# A minibinder against a BamE domain-containing protein

The starting design is an 86-residue minibinder with two strands and two helices, and it has no well-defined predicted position on its target, an outer membrane protein assembly factor BamE domain-containing protein from Pseudomonadota.

Target sequence: MKLFGMTLLLAGLLGACTPSAGVLEPGKSALPQVLAQMGQPSMVWAGENGALLMEFAHTPPGHENFMARIGADGVLISLQQVLTEENAALIKEGMSRDQVRQTLGRPARVDAATSGRSGEQWHWPLDGARPPVWQLDVQFGASGTVMDVHRSRTQPGTRS

Starting design: GKKKTKLELEVTFGDGPFKIVFNIEFDDDDDDDDDDEEDLEKLEKEIRKLFKEFRKEIKKASISDIVELVFKYNKKIAKKVKEFNQ

Structure prediction before any mutation:
């Protein structure tokens, strides 16, 4: 049948016209529905048992990172905003880049290694201010694992 | 014991690279038999062959095709690992 599939439409097939698309329901929504509502994933991790972890990063301003877990049957298990203080507290020395990214989602900014820092430094905003006042900073070592985690001001107190 | 092997595939999608990571676990027998080592190499070779096929398909994919292809190949990989672990 039909057509709606015929008009294919690659882009935004229905989505362009349905801003009030239905709410995703864990245990019921299928992968096509997740993609229609969430758009293009910024990263996909595939597990050995057929499950997927899909990252949907909103950039800019990068204040929300969603992770969708899709079961082997193609059905949504969970959808969560992962950039939270609770998850930030889980970042520890020794974690890999993938572990950190799966915990918090895509960083809002990545600073490359320099002569004074042997690995990358990743940053996420921690508050809702615009621009953000505080950020989480994760320093990786040359091996690509976390060496340090701390918070800093995104705008050093240059203005009152 | 179980051993873990991580096989990664990076593809380009939209404005930047997608990194698709397959984490593979398999049981390691305690046998010192050379056949066991050869079987593991065969599994890894078969999985890398699946990655090569995946790269060919992904080059032509749209956004919905890419995610479906990841799902499809993840199932193929899981089946190969299951057969190896029997």
């Amino acid at each position: 049948m039909k057509l709606f599939g015929m008009t294919l439409l690659l882009a935004g097939l229905l989505g362009a016209c349905t801003p009030s698309a239905g709410v995703l329901e864990p245990g019921k929504s299928a992968l096509p529905q997740v993609l229609a509502q969430m758009g293009q994933p910024s990263m996909v991790w595939a597990g050995e048992n057929g499950a997927l972890l899909m990252e949907f990063a909103h950039t800019p301003p990068g204040h929300e990172n969603f992770m969708a877990r899709i079961g082997a049957d193609g059905v949504l298990i969970s959808l969560q905003q992962v950039l939270t203080e609770e998850n930030a507290a889980l970042i520890k020395e020794g974690m890999s880049r993938d572990q950190v990214r799966q915990t918090l989602g895509r960083p809002a900014r990545v600073d490359a290694a320099t002569s004074g820092r042997s690995g990358e430094q990743w940053h996420w905003p921690l508050d809702g201010a615009r621009p953000p006042v505080w950020q989480l900073d994760v320093q990786f070592g040359a091996s690509g694992t976390v060496m340090d985690v701390h918070r800093s001001r995104t705008q050093p107190g240059t203005r009152s | 014991g179980k051993k873990k092997t991580k096989l990664e595939l990076e593809v380009t999608f939209g404005d930047g690279p997608f990194k698709i990571v397959f984490n593979i676990e398999f049981d390691d027998d305690d046998d010192d038999d050379d056949d066991d080592e050869e079987d593991l190499e065969k599994l890894e070779k078969e999985i890398r062959k699946l990655f090569k096929e995946f790269r060919k398909e992904i080059k032509k994919a749209s956004i919905s095709d890419i995610v479906e292809l990841v799902f499809k190949y993840n199932k193929k990989i899981a089946k190969k690992v299951k057969e190896f672990n029997q």

All structures and outcomes are computed rather than measured, with each mutation's effect inferred from how a structure prediction model rates the interface. Every round mutates the parent, the best binder design so far.

## The second strand and second helix

Round 1 introduces aspartate in place of Phe13, serine in place of Asp15, tyrosine in place of Phe18 and isoleucine in place of Phe22. The variant ranks worse. Neither design is placed reliably on the target, so contacts cannot explain the difference.

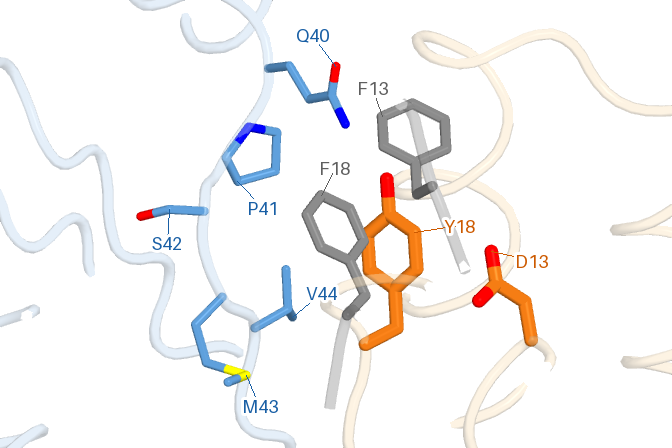
Tyrosine in place of Phe18 and aspartate in place of Phe13, with old side chains gray, new ones orange and target residues Gln40 to Val44 blue. Here and below, any dashes link polar atoms that lie close in one sampled model; a bond that most other predictions lack is treated as absent in the text.

With glutamate in place of both Pro17 and Ala78, round 2 is expected to give a stronger binder, which becomes the parent. A defined complex emerges: Glu17, on the second strand, forms a salt bridge with target Arg106, while Glu78, on the second helix, hydrogen-bonds to the backbone of target Asn49 and Gly50. Removing proline may also help the strand form, but the two mutations cannot be separated here.

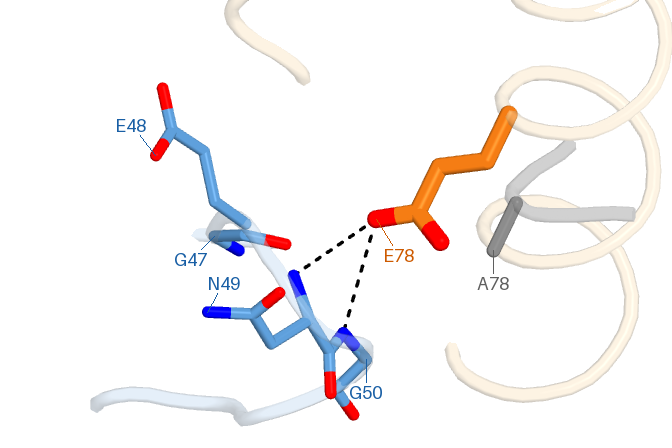
Glutamate in place of Ala78, beside target Gly47 to Gly50.

In round 3, leucine in place of Lys19 and tyrosine in place of Val21 make the design rank far worse. The parent pairs strand to strand with the target, Lys19 making backbone hydrogen bonds to target Ser42 and Val44, and Val21 to target Val44 and Ala46. Their side chains meet target Met43 and Trp45, respectively. The variant loses its defined position, perhaps because tyrosine crowds this pairing.

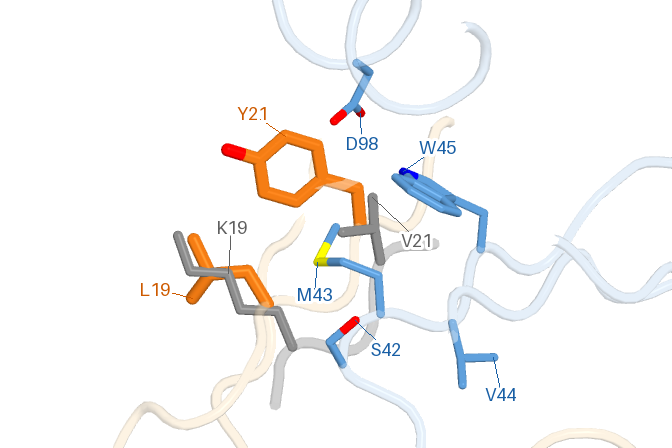
Tyrosine in place of Val21 and leucine in place of Lys19, overlaid on the parent's pose near target Met43 and Trp45.

Round 4 puts threonine in place of both Val67 and Asn74, and a weaker binder is expected. In the parent's helix, Val67 rests against target Leu31, Leu35 and Met54, while Asn74 touches target Ala46 and hydrogen-bonds to the backbone of target Gly47. Placement becomes uncertain; threonine may be too polar for the first site or too short for the second.

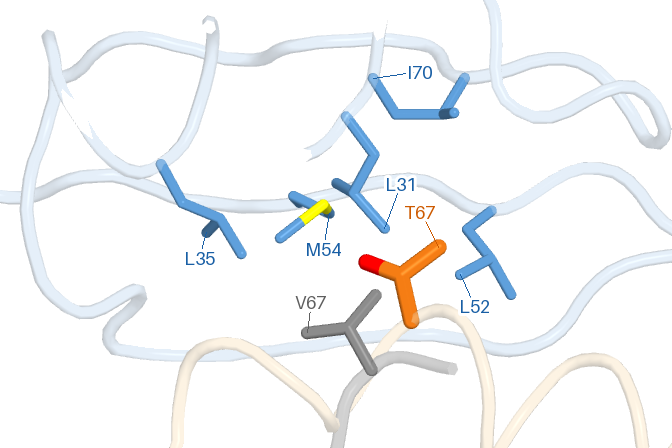
Threonine in place of Val67, overlaid on the parent's pose near target Leu31, Leu35 and Met54.

Round 5, with leucine in place of Val67 and phenylalanine in place of Val70, ranks far worse. Val70 ordinarily lies against target Leu52, adjoining the patch under Val67. Both replacements remain hydrophobic, yet no reliable complex results, suggesting little room for extra bulk beneath the helix.

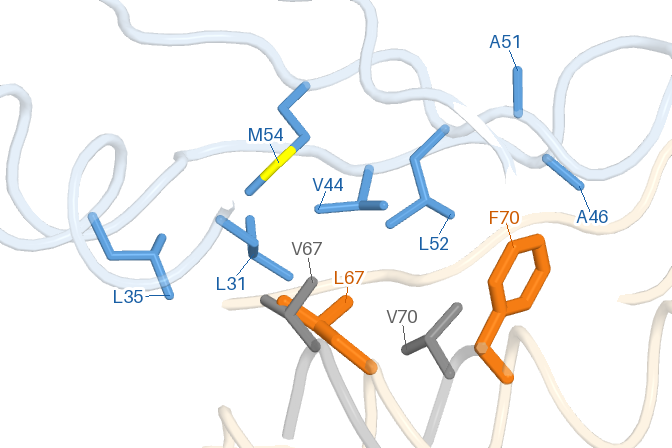
Leucine in place of Val67 and phenylalanine in place of Val70, with target Leu31, Leu35, Leu52 and Met54.

Tryptophan in place of Phe18, alone in round 6, is expected to make a far weaker binder. Phe18 covers target Pro41, Ser42, Met43 and Val44, whereas the variant finds no settled position. The larger indole probably fits this stretch poorly.

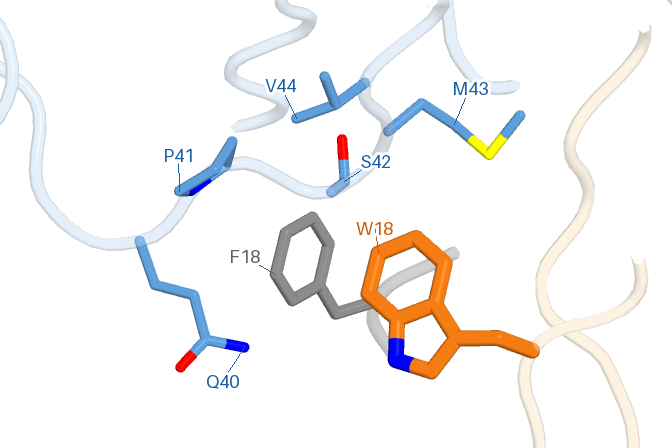
Tryptophan in place of Phe18, overlaid on the parent's pose beside target Gln40 to Val44.

Round 7 combines threonine in place of Val21 with glutamine in place of Asn74 and ranks far worse. The complex is no longer well defined. Threonine would bring a hydroxyl against target Trp45, and glutamine's extra methylene could carry its amide past the backbone of target Gly47; either might be responsible.

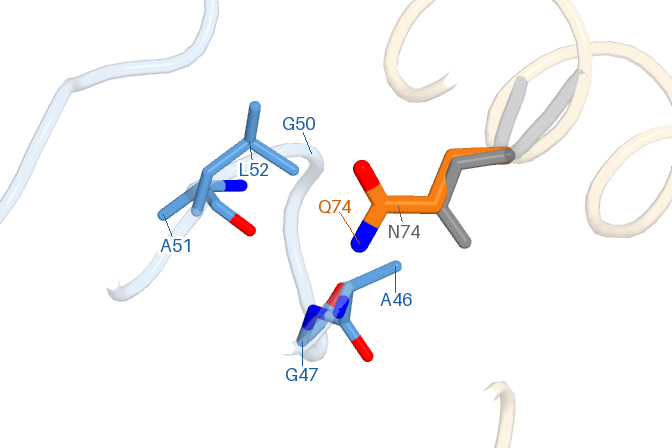
Glutamine in place of Asn74, overlaid on the parent's pose near target Ala46 and Gly47.

In round 8 the only mutation is tryptophan in place of Val21, and a much weaker binder is expected. This change suffices to unsettle the predicted complex. Valine, compact, nonpolar and favorable to strands, appears to suit the space beside target Trp45, consistent with the earlier tyrosine and threonine variants.

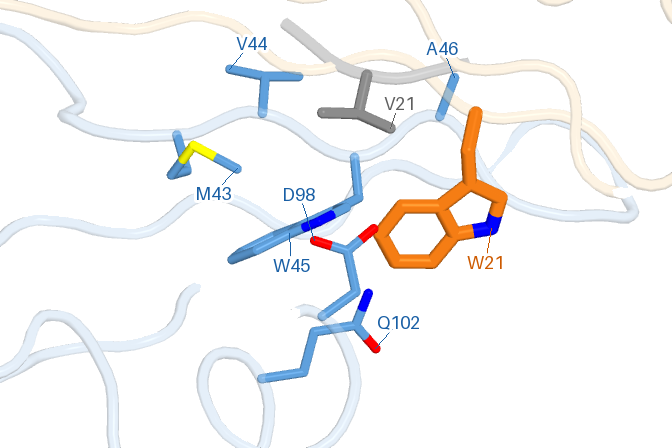
Tryptophan in place of Val21, overlaid on the parent's pose near target Trp45, Asp98 and Gln102.

## The aromatic contacts and their surroundings

Round 9 brings tryptophan in place of Phe18, tyrosine in place of Phe71, histidine in place of Asn74 and arginine in place of Glu78. The result ranks far worse. The parent's Phe71 lies against target Leu52, Ile70, Gly71, Ala72 and Gly74, but the variant has no dependable contacts to compare. Since Trp18 is damaging alone, little can be concluded about the helix mutations.

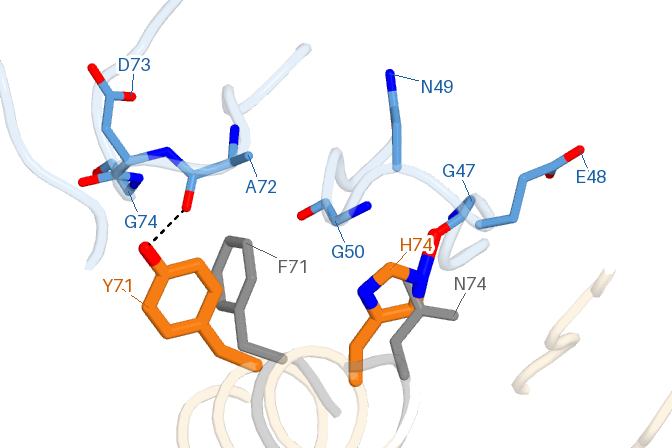
Tyrosine in place of Phe71 and histidine in place of Asn74, with target Gly47 to Gly50 and Ala72 to Gly74.

Methionine in place of both Glu17 and Glu78, tyrosine in place of Phe18 and leucine in place of Phe71 give round 10 what is expected to be a far weaker binder. Its placement is unresolved. Methionine cannot reproduce the glutamates' polar contacts, and leucine offers less surface than phenylalanine, though no single cause is isolated.

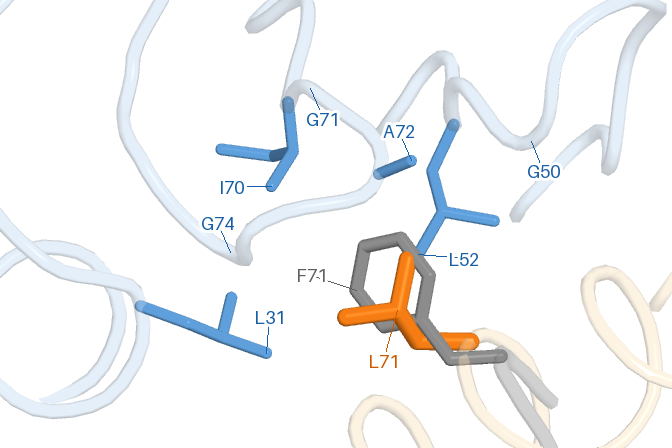
Leucine in place of Phe71, with target Leu52, Ile70 and Ala72.

With leucine in place of Phe18 and threonine in place of Ile63, round 11 ranks worse. In the parent, Ile63 reaches from the helix to target Gln40, next to the stretch under Phe18. Both mutations reduce nonpolar surface there, which may explain why the variant lacks a clear position.

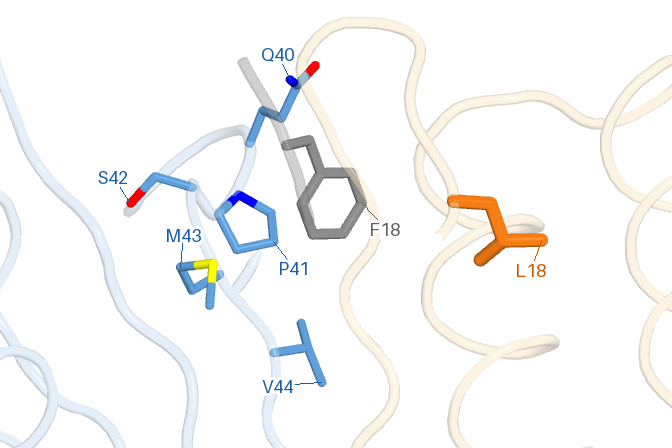
Leucine in place of Phe18, overlaid on the parent's pose beside target Gln40 to Val44.

Round 12 puts lysine in place of Arg55 on the first helix; the variant ranks better and becomes the parent. Neither residue touches the target consistently. Elsewhere, binder Asn23 gains a backbone hydrogen bond with target Ala46, and Phe18 loses contact with target Ser42. Longer strand pairing may help, but the contacts do not explain how this mutation would produce it.

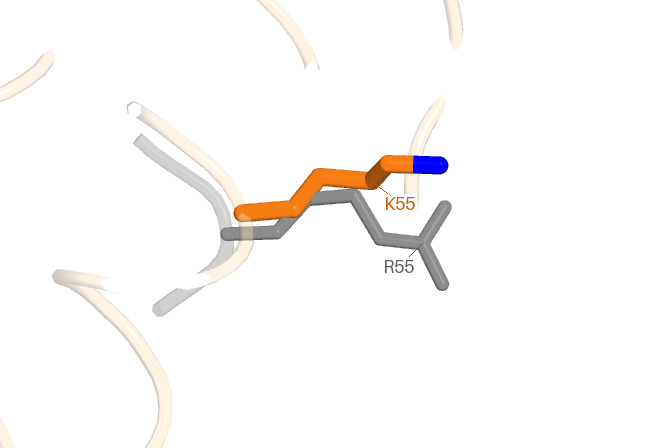
Lysine in place of Arg55, with no target residue near enough to draw.

In round 13, glutamine in place of Phe18, alanine in place of Val67 and aspartate in place of both Glu25 and Asn74 are expected to yield a weaker binder. Gln18 hydrogen-bonds to target Gln40 and touches target Ser42, but gives up target Pro41 and Val44. Ala67 retains only target Leu31, and Asp74 keeps the bond to target Gly47 while leaving target Ala46. Lost packing, along with lost hydrogen bonds from Asn23 and Glu78, seems to outweigh new contacts elsewhere and the withdrawal of residue 25's negative charge from target Glu48.

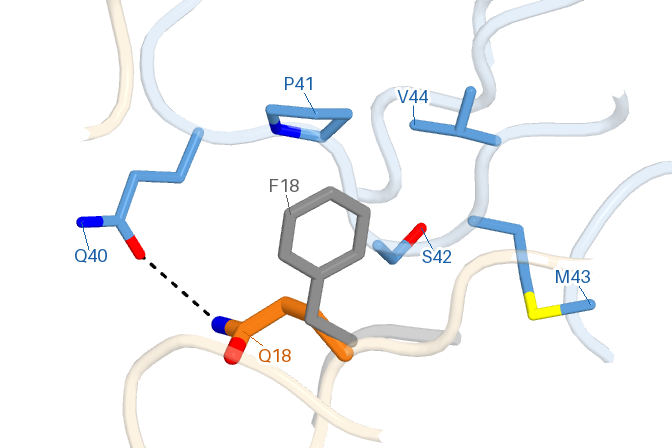
Glutamine in place of Phe18, beside target Gln40 to Val44.

## The paired strand and its polar flanks

Round 14 carries arginine in place of both Glu8 and Asn23, methionine in place of Phe22 and alanine in place of Val67. It ranks far worse. Arginine could relieve the repulsion between Glu8, on the first strand, and target Asp98, but no reliable complex remains. The cost may lie in shrinking Val67 or altering Phe22 and Asn23, which both meet target Ala46.

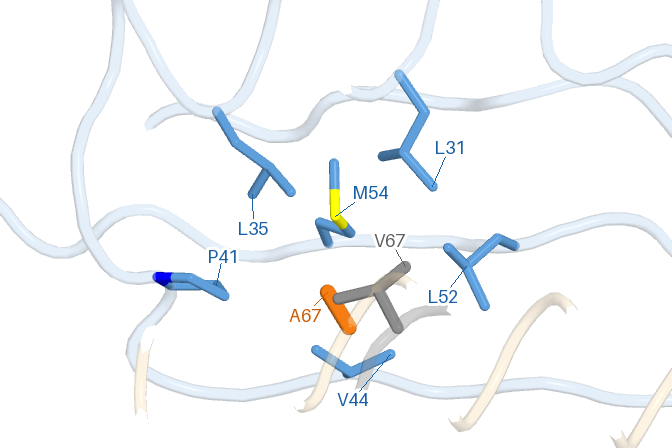
Alanine in place of Val67, with target Leu31, Leu35 and Met54.

Asparagine in place of Asp27 and alanine in place of Glu78 leave the ranking about unchanged in round 15, and the parent is retained. Residue 27 has no persistent target contact in either form. Ala78 gives up the hydrogen bonds to target Asn49 and Gly50, suggesting that they matter little in this parent.

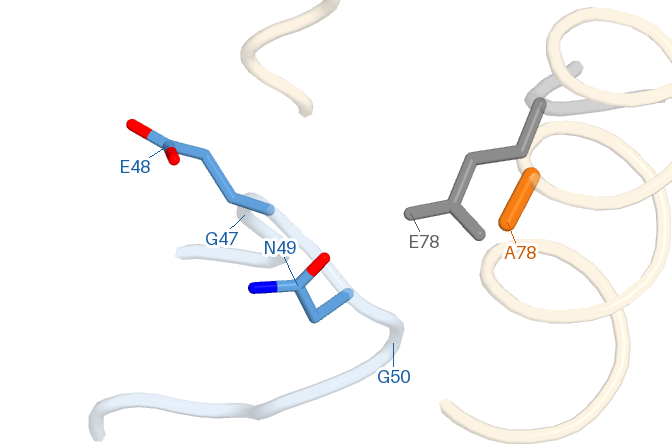
Alanine in place of Glu78, beside target Gly47 to Gly50.

Round 16 introduces lysine in place of Glu8, proline in place of Lys19, asparagine in place of Asp27 and histidine in place of Phe71. The variant is expected to be a stronger binder, and all four mutations are carried forward. Lys8 packs against target Asp98 and turns a repulsion into a salt bridge. Pro19, lacking an amide hydrogen, loses the backbone bond to target Ser42 but keeps the bond to target Val44 and the contact with target Met43. His71 covers a smaller patch, target Gly50 and Ala72, while Asn27 stays out of steady contact. Binder Glu17 and Phe18 now reach target Gln40, although Asn23 loses its backbone bond. The charge reversal is a plausible source of the gain, but it is not tested alone.

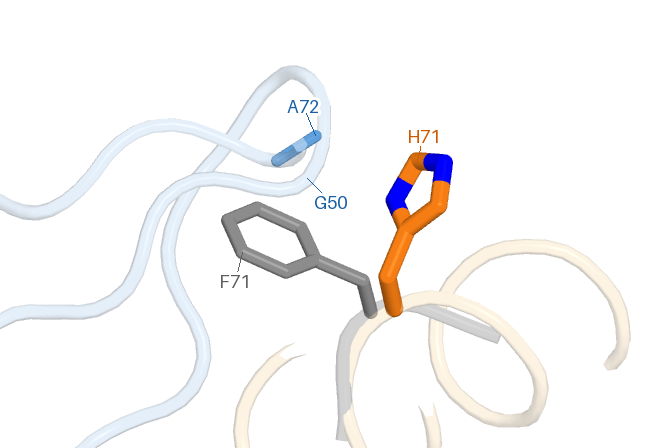
Histidine in place of Phe71 near target Gly50 and Ala72, with the old binder overlaid on the new pose.

In round 17, histidine in place of Glu17 ranks about level with the parent and is not kept. Both residues lie against target Gln40, and His17 adds a backbone hydrogen bond to it. This parent no longer shows the salt bridge to target Arg106, so the negative charge appears dispensable.

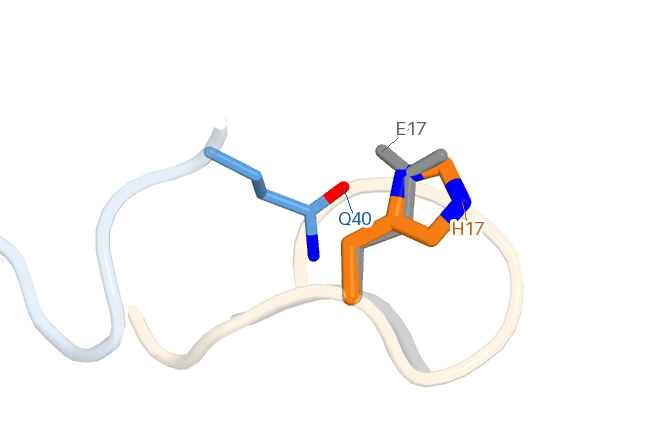
Histidine in place of Glu17, beside target Gln40.

## The interface as a whole

The best design comes from round 16 and ranks far better than the start, with a confidently predicted interface. It carries Glu17 and Glu78 from round 2, Lys55 from round 12, and the later Lys8, Pro19, Asn27 and His71.

Final design: GKKKTKLKLEVTFGDGEFPIVFNIEFNDDDDDDDDDEEDLEKLEKEIRKLFKEFKKEIKKASISDIVELVHKYNKKIEKKVKEFNQ

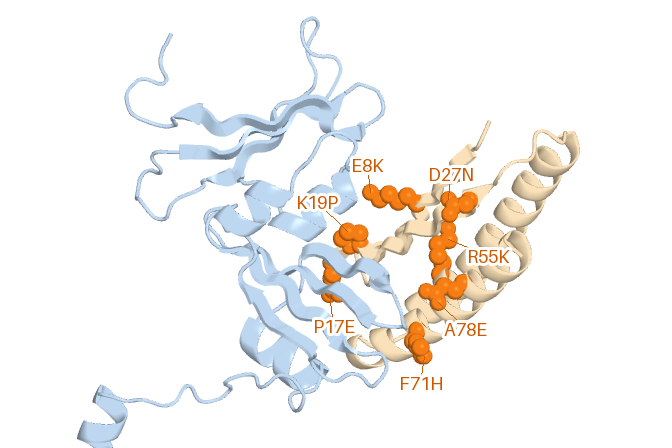
The final complex, with the target pale blue, the binder pale orange and side chains that differ from the start as orange spheres.

The predictions favor a binder strand that pairs with target Val44 and Ala46, presenting phenylalanine at position 18 to the stretch around target Pro41 and a compact valine at 21 to target Trp45. Alongside it, they favor a helix with Ile63 on target Leu35, small hydrophobic side chains at 67 and 70 around target Leu52, and asparagine at 74 reaching the backbone of target Gly47. A positive residue at binder position 8 appears to suit target Asp98, while positions 17 and 78 tolerate some change, and proline at 19 and histidine at 71 are accommodated.

The clearest thing to avoid is tryptophan at binder position 18 or 21. Less certainly, because those mutations come in groups, the predictions also disfavor other replacements for Phe18, Val21 and Asn74, and making the helix's hydrophobic face at 63, 67 and 70 bulkier, thinner or more polar.